Substitutions in a helical minibinder directed at a galectin

The starting design is a 65-residue minibinder with three helices. It sits with its first two helices against the strands and neighboring loops of its target, an amniote galectin, while the third makes fewer contacts. All structures and binding outcomes described here are computational predictions, and none comes from an assay.

Target sequence: MVTHLQVDGDLELQSINFLGGQPVPPQRPMMTPAYPGPSFAYHNSLPTMQGPPTFNPPVPYTGRLHGGLTARKTIIIKGYVPPSSKSFIINFKVGSSGDLALHINPRIGEGAVVRNSLLNGSWGSEERKLSYNPFGPGQFFDLSIRCGTDRFKVYANGQHLFDYAHRFSAFQRVDVIEIHGDVTLSYVQI

Starting binder sequence: QDEEEFERYQALMSALYRLQSAAAARGDAEGANREYLEVFRELYRAPNRAEYLRRVVERLRREQQ

In silico complex, binder last:
């Protein structure tokens, strides 16, 4: 096994100071960023990094999705489950109606992650099937929630966690993300 | 196209999670979380985020070999 954390160059990139290197602040590249290139430069963008991230947001958190969800939109949440956590909630909400297209409820004490929708004042059937649970007491987690055409695709810590078929088909109307309960947030990108 | 970028992002998350887990095992979970967040600050500020992500993931994969 070889650890090349001290190996040089821009391949190490200044951001990888985890690995023992001291970063040099990046200089502006040779090209000006005056043209960020949102058109076909799309192919060079991260799917979710179009707006500013929020570092260390308070809980409860509320974020607005201007224009609502789109296919391929990914919401990123990095958080921490306090050792005493009982549960927390992530809602994908239609602000005008209060409908919850997706409600994700990690229940720490039960060891469960409950998913459901609240549509027209009524909860649907819970979905609980899970191959692993990343929300343990005292654990950091990285959650990616991607809106596909037919379903939400949810990854935790880089690993697929579950899918959730759309029950609210007009997902472009989902324009509010809420996070509340026994969780601490390090980073939210919407 | 977007699927490839999404998968590359998940590869970064997986790699950072392994590093964070190793640091936590040594008792440095908070230090690792701070360094993790610096990766995201730099990624957000990179002039070409897709290229930055590709390079970081490639390096991390080589180091895992």

On helix 1, binder D2 and E3 form salt bridges with target R72 and R146. Binder F6 rests against target T74, R146 and Y155, and binder Q10 hydrogen bonds to target S144. Binder Q20 and N33 hydrogen bond to target K78, and binder Y36 to target D142. Further along helix 2, binder L37, F40 and Y44 meet target S186, Y187 and the G51 to P53 loop. This design is the initial lead, and each candidate is built on and compared with the current lead. Substituted positions always belong to the binder.

The first candidate substitutes N to V at position 33, in helix 2, and ranks lower. The asparagine hydrogen bonds to target K78 and lies against F140. Valine has no polar group to offer the lysine, and it ends up beside target I16 as the binder adopts a different placement. That rearrangement makes it hard to blame the lost bond alone.

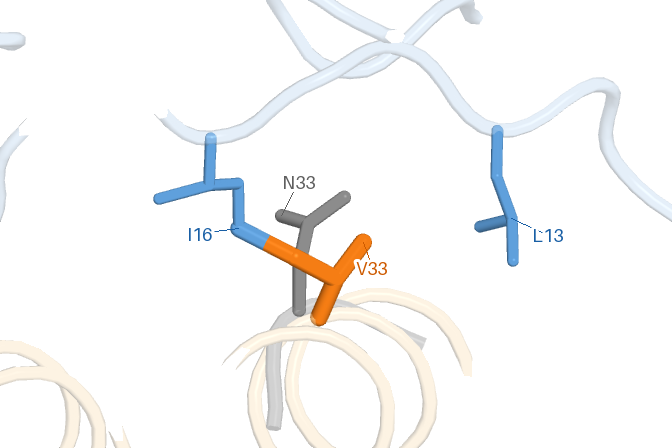
N to V at position 33 near target L13 and I16, with the old binder overlaid on the new pose, the old side chain gray, the new one orange and target residues blue. Dashes in these pictures mark polar contacts in a single prediction; the discussion ignores those that don't recur across predictions.

With Q to L at position 10, in helix 1, computed binding is essentially unchanged. Leucine gives up the hydrogen bond to target S144 but keeps the contacts with Y155 and G158. A nonpolar side chain of similar size apparently serves about as well, and the lead stands.

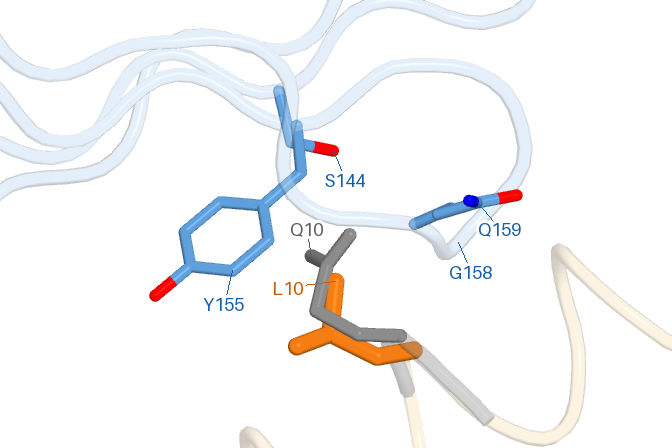
Q to L at position 10, with target S144, Y155 and G158.

Combining Q to L at position 10 with Y to N at position 17 also ranks level with the lead, and neither is retained. Leucine behaves as before, and the smaller asparagine preserves the contact with target N157, suggesting that this contact needs no aromatic ring. Binder E5 and E35 lose their respective contacts with target P47 and F18 at no evident net cost.

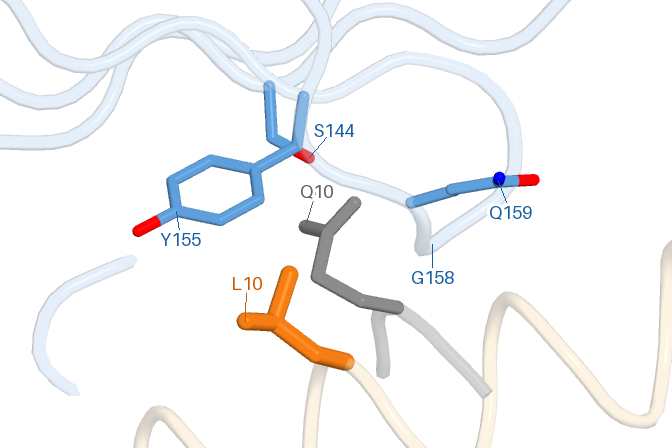
Q to L at position 10 in the double substitution, with target S144, Y155 and G158.

The pair A to K at position 32 and Y to T at position 52 is predicted to impair binding. The helix 2 alanine grazes target F18 and the helix 3 tyrosine leans on target L13, whereas neither replacement holds a lasting contact. Binder Q20 also loses its hydrogen bond to target K78. The cost cannot be divided between the two substitutions.

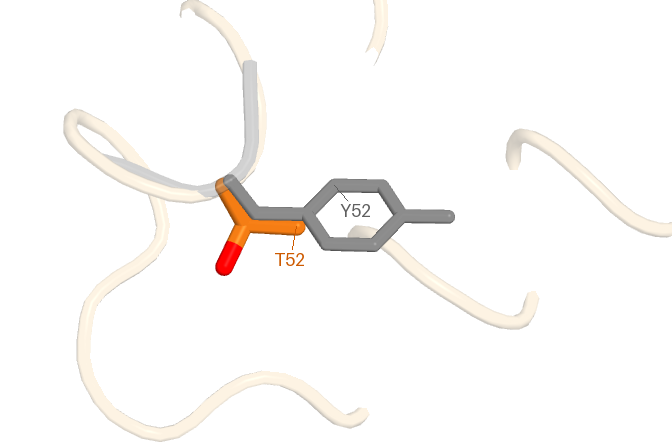
Y to T at position 52, with the old binder overlaid on the new pose and no target residue near enough to draw.

For R to M at position 49 together with R to L at position 59, computed binding goes down. Binder R49 lies along target L46, while the methionine only brushes target M49, and position 59 has no stable target contact in either form. The binder docks differently, possibly because it loses the L46 contact or two positive charges on helix 3.

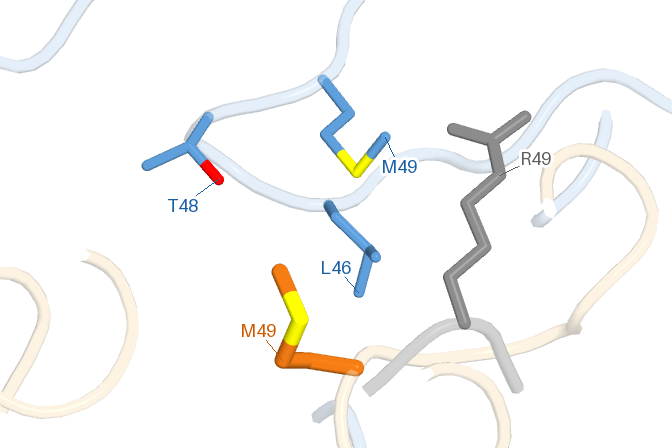
R to M at position 49 near target L46, T48 and M49, with the old binder overlaid on the new pose.

F to Y at position 6, in helix 1, ranks lower. The added hydroxyl makes a hydrogen bond to target S144, and the ring stays against R146 and Y155, but it leaves T74. Binder Q20 and E35 also part from target F140 and F18, respectively. The site seems to suit an unsubstituted ring, with the new bond failing to repay the disturbed packing.

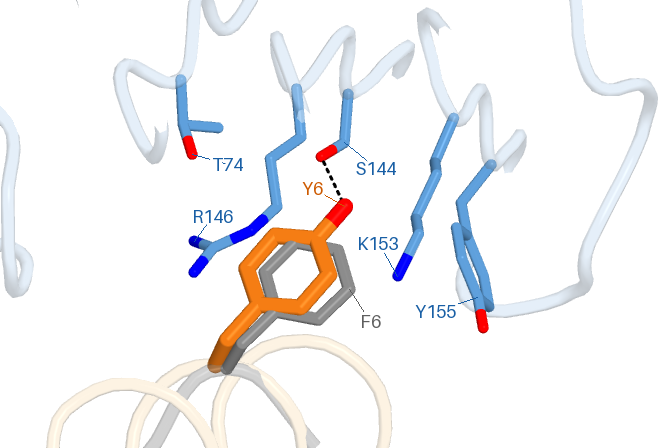
F to Y at position 6 near target T74, S144, R146 and Y155, with the old binder overlaid on the new pose.

E to N at position 38, in helix 2, is predicted to be tolerated, with no gain. Glutamate has no persistent partner on the target, and asparagine just reaches target S15. Binder E5 and E35 pick up contacts with target L46 and I16, but the charge at this peripheral site appears to matter little, and the lead is kept.

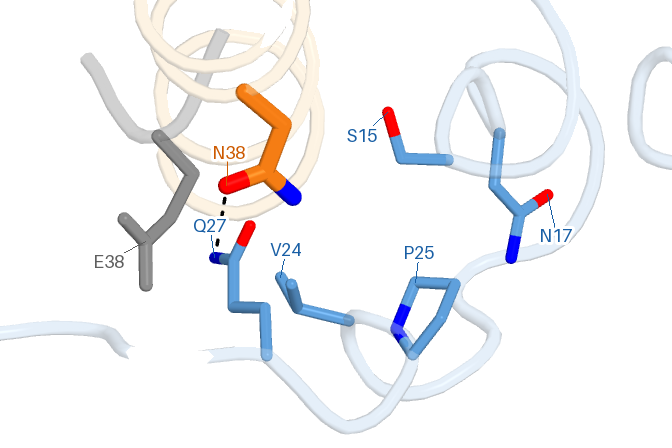
E to N at position 38, with target S15, N17 and V24.

F to M at position 40, in helix 2, is predicted to improve binding. Both side chains lie against target Y187, but with methionine present, binder L37 also reaches Y187 and binder Y44 reaches target M49. A slimmer, flexible hydrophobic chain plausibly lets the helix settle more closely. This candidate becomes the current lead.

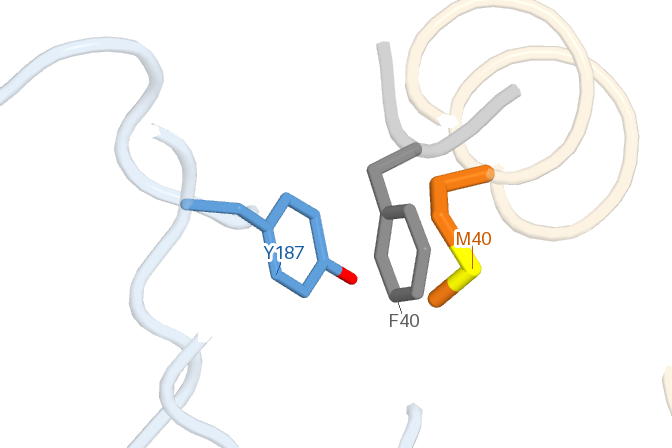
F to M at position 40, with target Y187.

M to A at position 13, in helix 1, ranks higher. Methionine presses against target D142, whereas alanine makes only light contact with D142, N157 and G158. Binder Y9 now hydrogen bonds to D142, and two starting contacts return, binder F6 with target T74 and binder N33 with target K78, although binder Y44 leaves target M49 and G51. Removing nonpolar bulk beside the aspartate probably makes room for a better polar partner. The alanine is carried forward with M40.

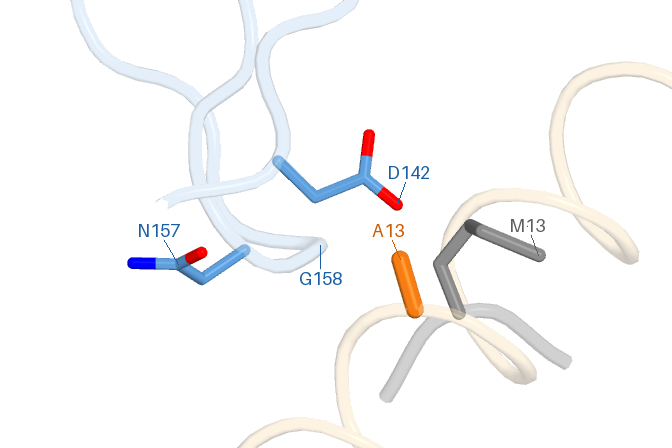
M to A at position 13, with target D142, N157 and G158.

Introducing E to Y at position 38 and R to W at position 45, both in helix 2, is predicted to be damaging. Tyrosine loses the glancing contact that glutamate makes with target S15 in the current lead. Tryptophan finds target M30, where arginine has no regular partner, and the bond from binder N33 to target K78 disappears. Either aromatic residue, or both, could be responsible.

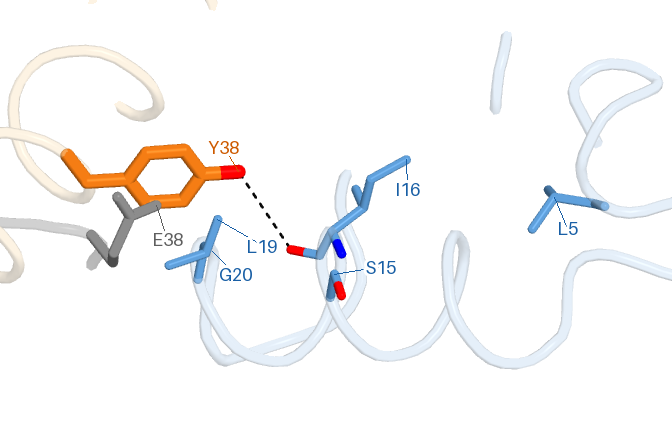
E to Y at position 38, with target S15, I16 and L19.

L to T at position 37, in helix 2, leaves computed binding about where it is. Leucine touches target F55 and S186, and the shorter threonine retains only F55. The S186 contact thus seems dispensable at this position, and leucine stays in the lead.

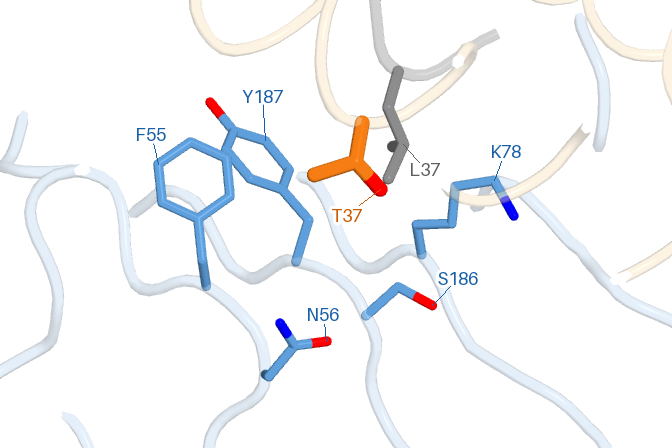
L to T at position 37, with target F55, S186 and Y187.

D to E at position 2 with S to A at position 14, both in helix 1, ranks alongside the lead and is not adopted. In the current lead, the aspartate touches target R72 and forms a salt bridge with R146. The longer glutamate pairs with R72 instead and meets target P47 and T48. Position 14 skims target N157 and G158 in both forms. One acid-arginine pair appears to stand in for the other.

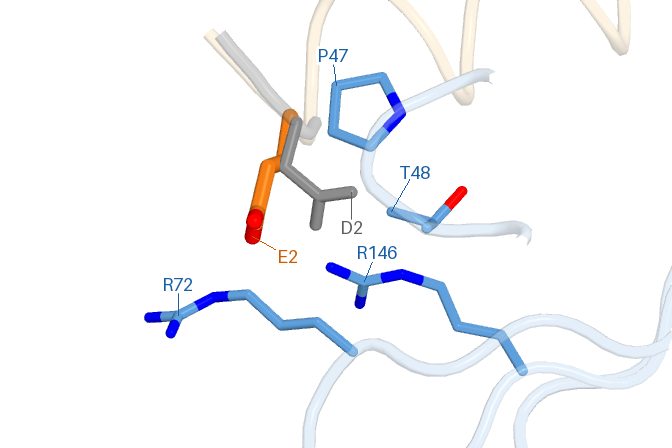
D to E at position 2, with target P47, T48, R72 and R146.

After V to D at position 56, in helix 3, computed binding goes down sharply. Neither residue has a lasting target contact here, and the loss of the bond between binder N33 and target K78 does little to explain so large a drop. Aspartate is charged and a poor helix former, so it may disrupt the binder's own hydrophobic packing.

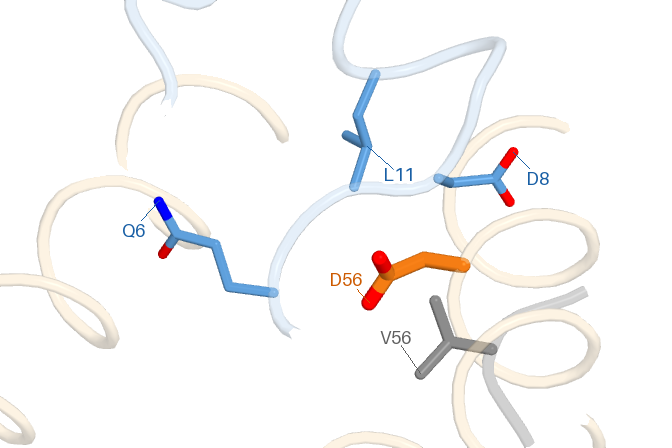
V to D at position 56, with target Q6, D8 and L11.

P to S at position 47, in the loop between helices 2 and 3, is predicted to be neutral. Neither residue engages the target consistently, and the loop seems able to do without the rigidity of proline. The lead is unchanged.

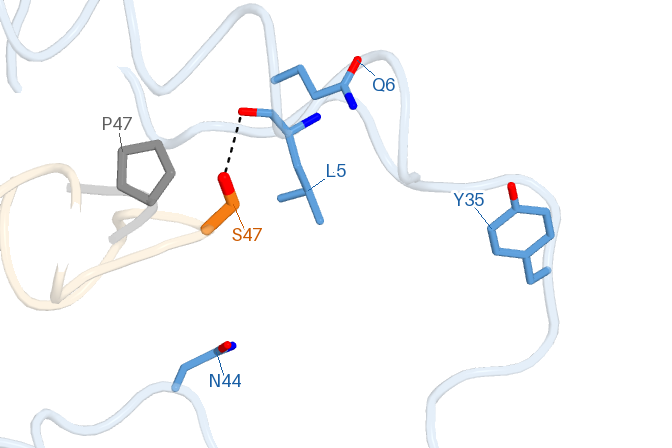
P to S at position 47, with target L5, Q6, Y35 and N44.

F to Q at position 6 with A to Y at position 32 ranks far lower. Glutamine keeps only target R146 of the three residues that phenylalanine touches. The tyrosine, replacing an alanine that has no stable contact, hydrogen bonds to target K78 and lies against F140, but the binder sits differently overall. Loss of the ring at position 6 is a likely contributor, given the earlier result there, although the two effects are not separated.

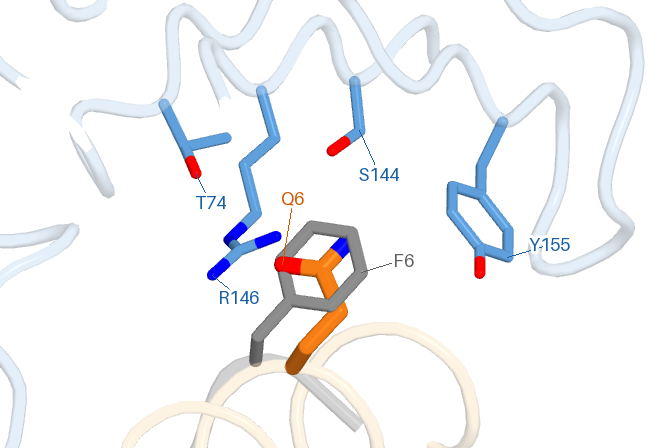
F to Q at position 6, with target T74, R146 and Y155.

Q to Y at position 10 is predicted to impair binding severely. Like leucine, tyrosine keeps target Y155 and G158 and loses the bond to S144, so that bond is an unlikely explanation. Here, however, binder F6 leaves target Y155, binder Y36 loses packing with target D142, and binder N33 loses its bond to target K78. New contacts from binder F6 to target P47 and binder A29 to target F140 do not compensate. The ring is probably too large for the site.

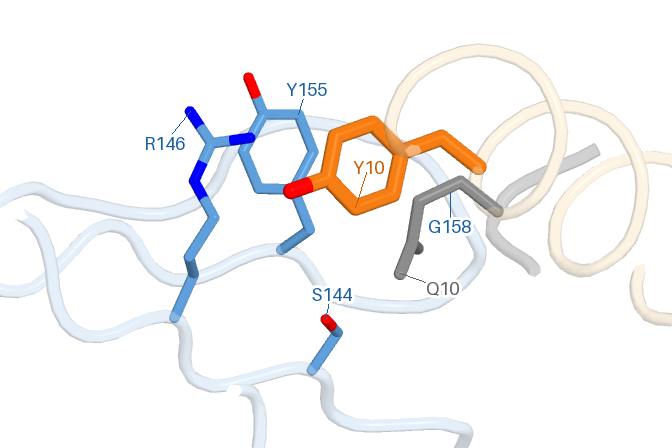
Q to Y at position 10, with target S144, R146, Y155 and G158.

Y to N at position 17 with E to Y at position 35 is predicted to be advantageous, and both enter the lead. Asparagine again keeps the contact with target N157. On helix 2, glutamate touches target M1 in the preceding lead, while tyrosine has no enduring target contact. Binder A29 gains target F140 and binder Y36 gains target Y187, although binder N33 loses its bond to target K78. The benefit may come from a small reseating of helix 2, and neither substitution is tested alone.

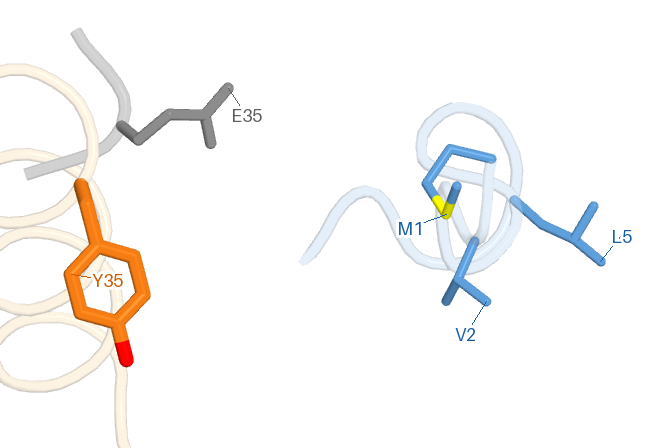
E to Y at position 35, with target M1, V2 and L5.

This candidate is the best overall, ranking far higher than the starting design and having a confidently predicted interface. It carries M to A at position 13, Y to N at position 17, E to Y at position 35 and F to M at position 40.

Final binder sequence: QDEEEFERYQALASALNRLQSAAAARGDAEGANRYYLEVMRELYRAPNRAEYLRRVVERLRREQQ

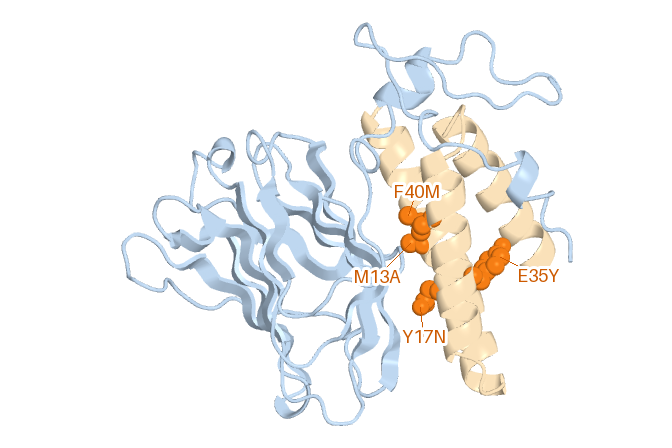
The final complex, with the target pale blue, the binder pale orange and side chains that differ from the start as orange spheres.

On helix 1, the predictions favor an acidic start facing target R72 and R146, phenylalanine at binder position 6 against target T74, R146 and Y155, and a medium-sized residue at position 10. They favor a small residue at position 13, with binder Y9 and Y36 hydrogen bonding to target D142. On helix 2, they favor flexible methionine at position 40 against target Y187 and a polar asparagine at position 33, which finally bonds to target S186 while binder Q20 serves target K78. Binder R41, L43, Y44 and R49 complete the modelled interface along the target loop from L46 to F55, though none is varied alone. Positions 37 and 47 accept the small polar replacements tried. The predictions argue against tyrosine at position 6 or 10, valine at 33 and aspartate at 56, and against assuming that an added hydrogen bond helps when the surrounding packing suffers.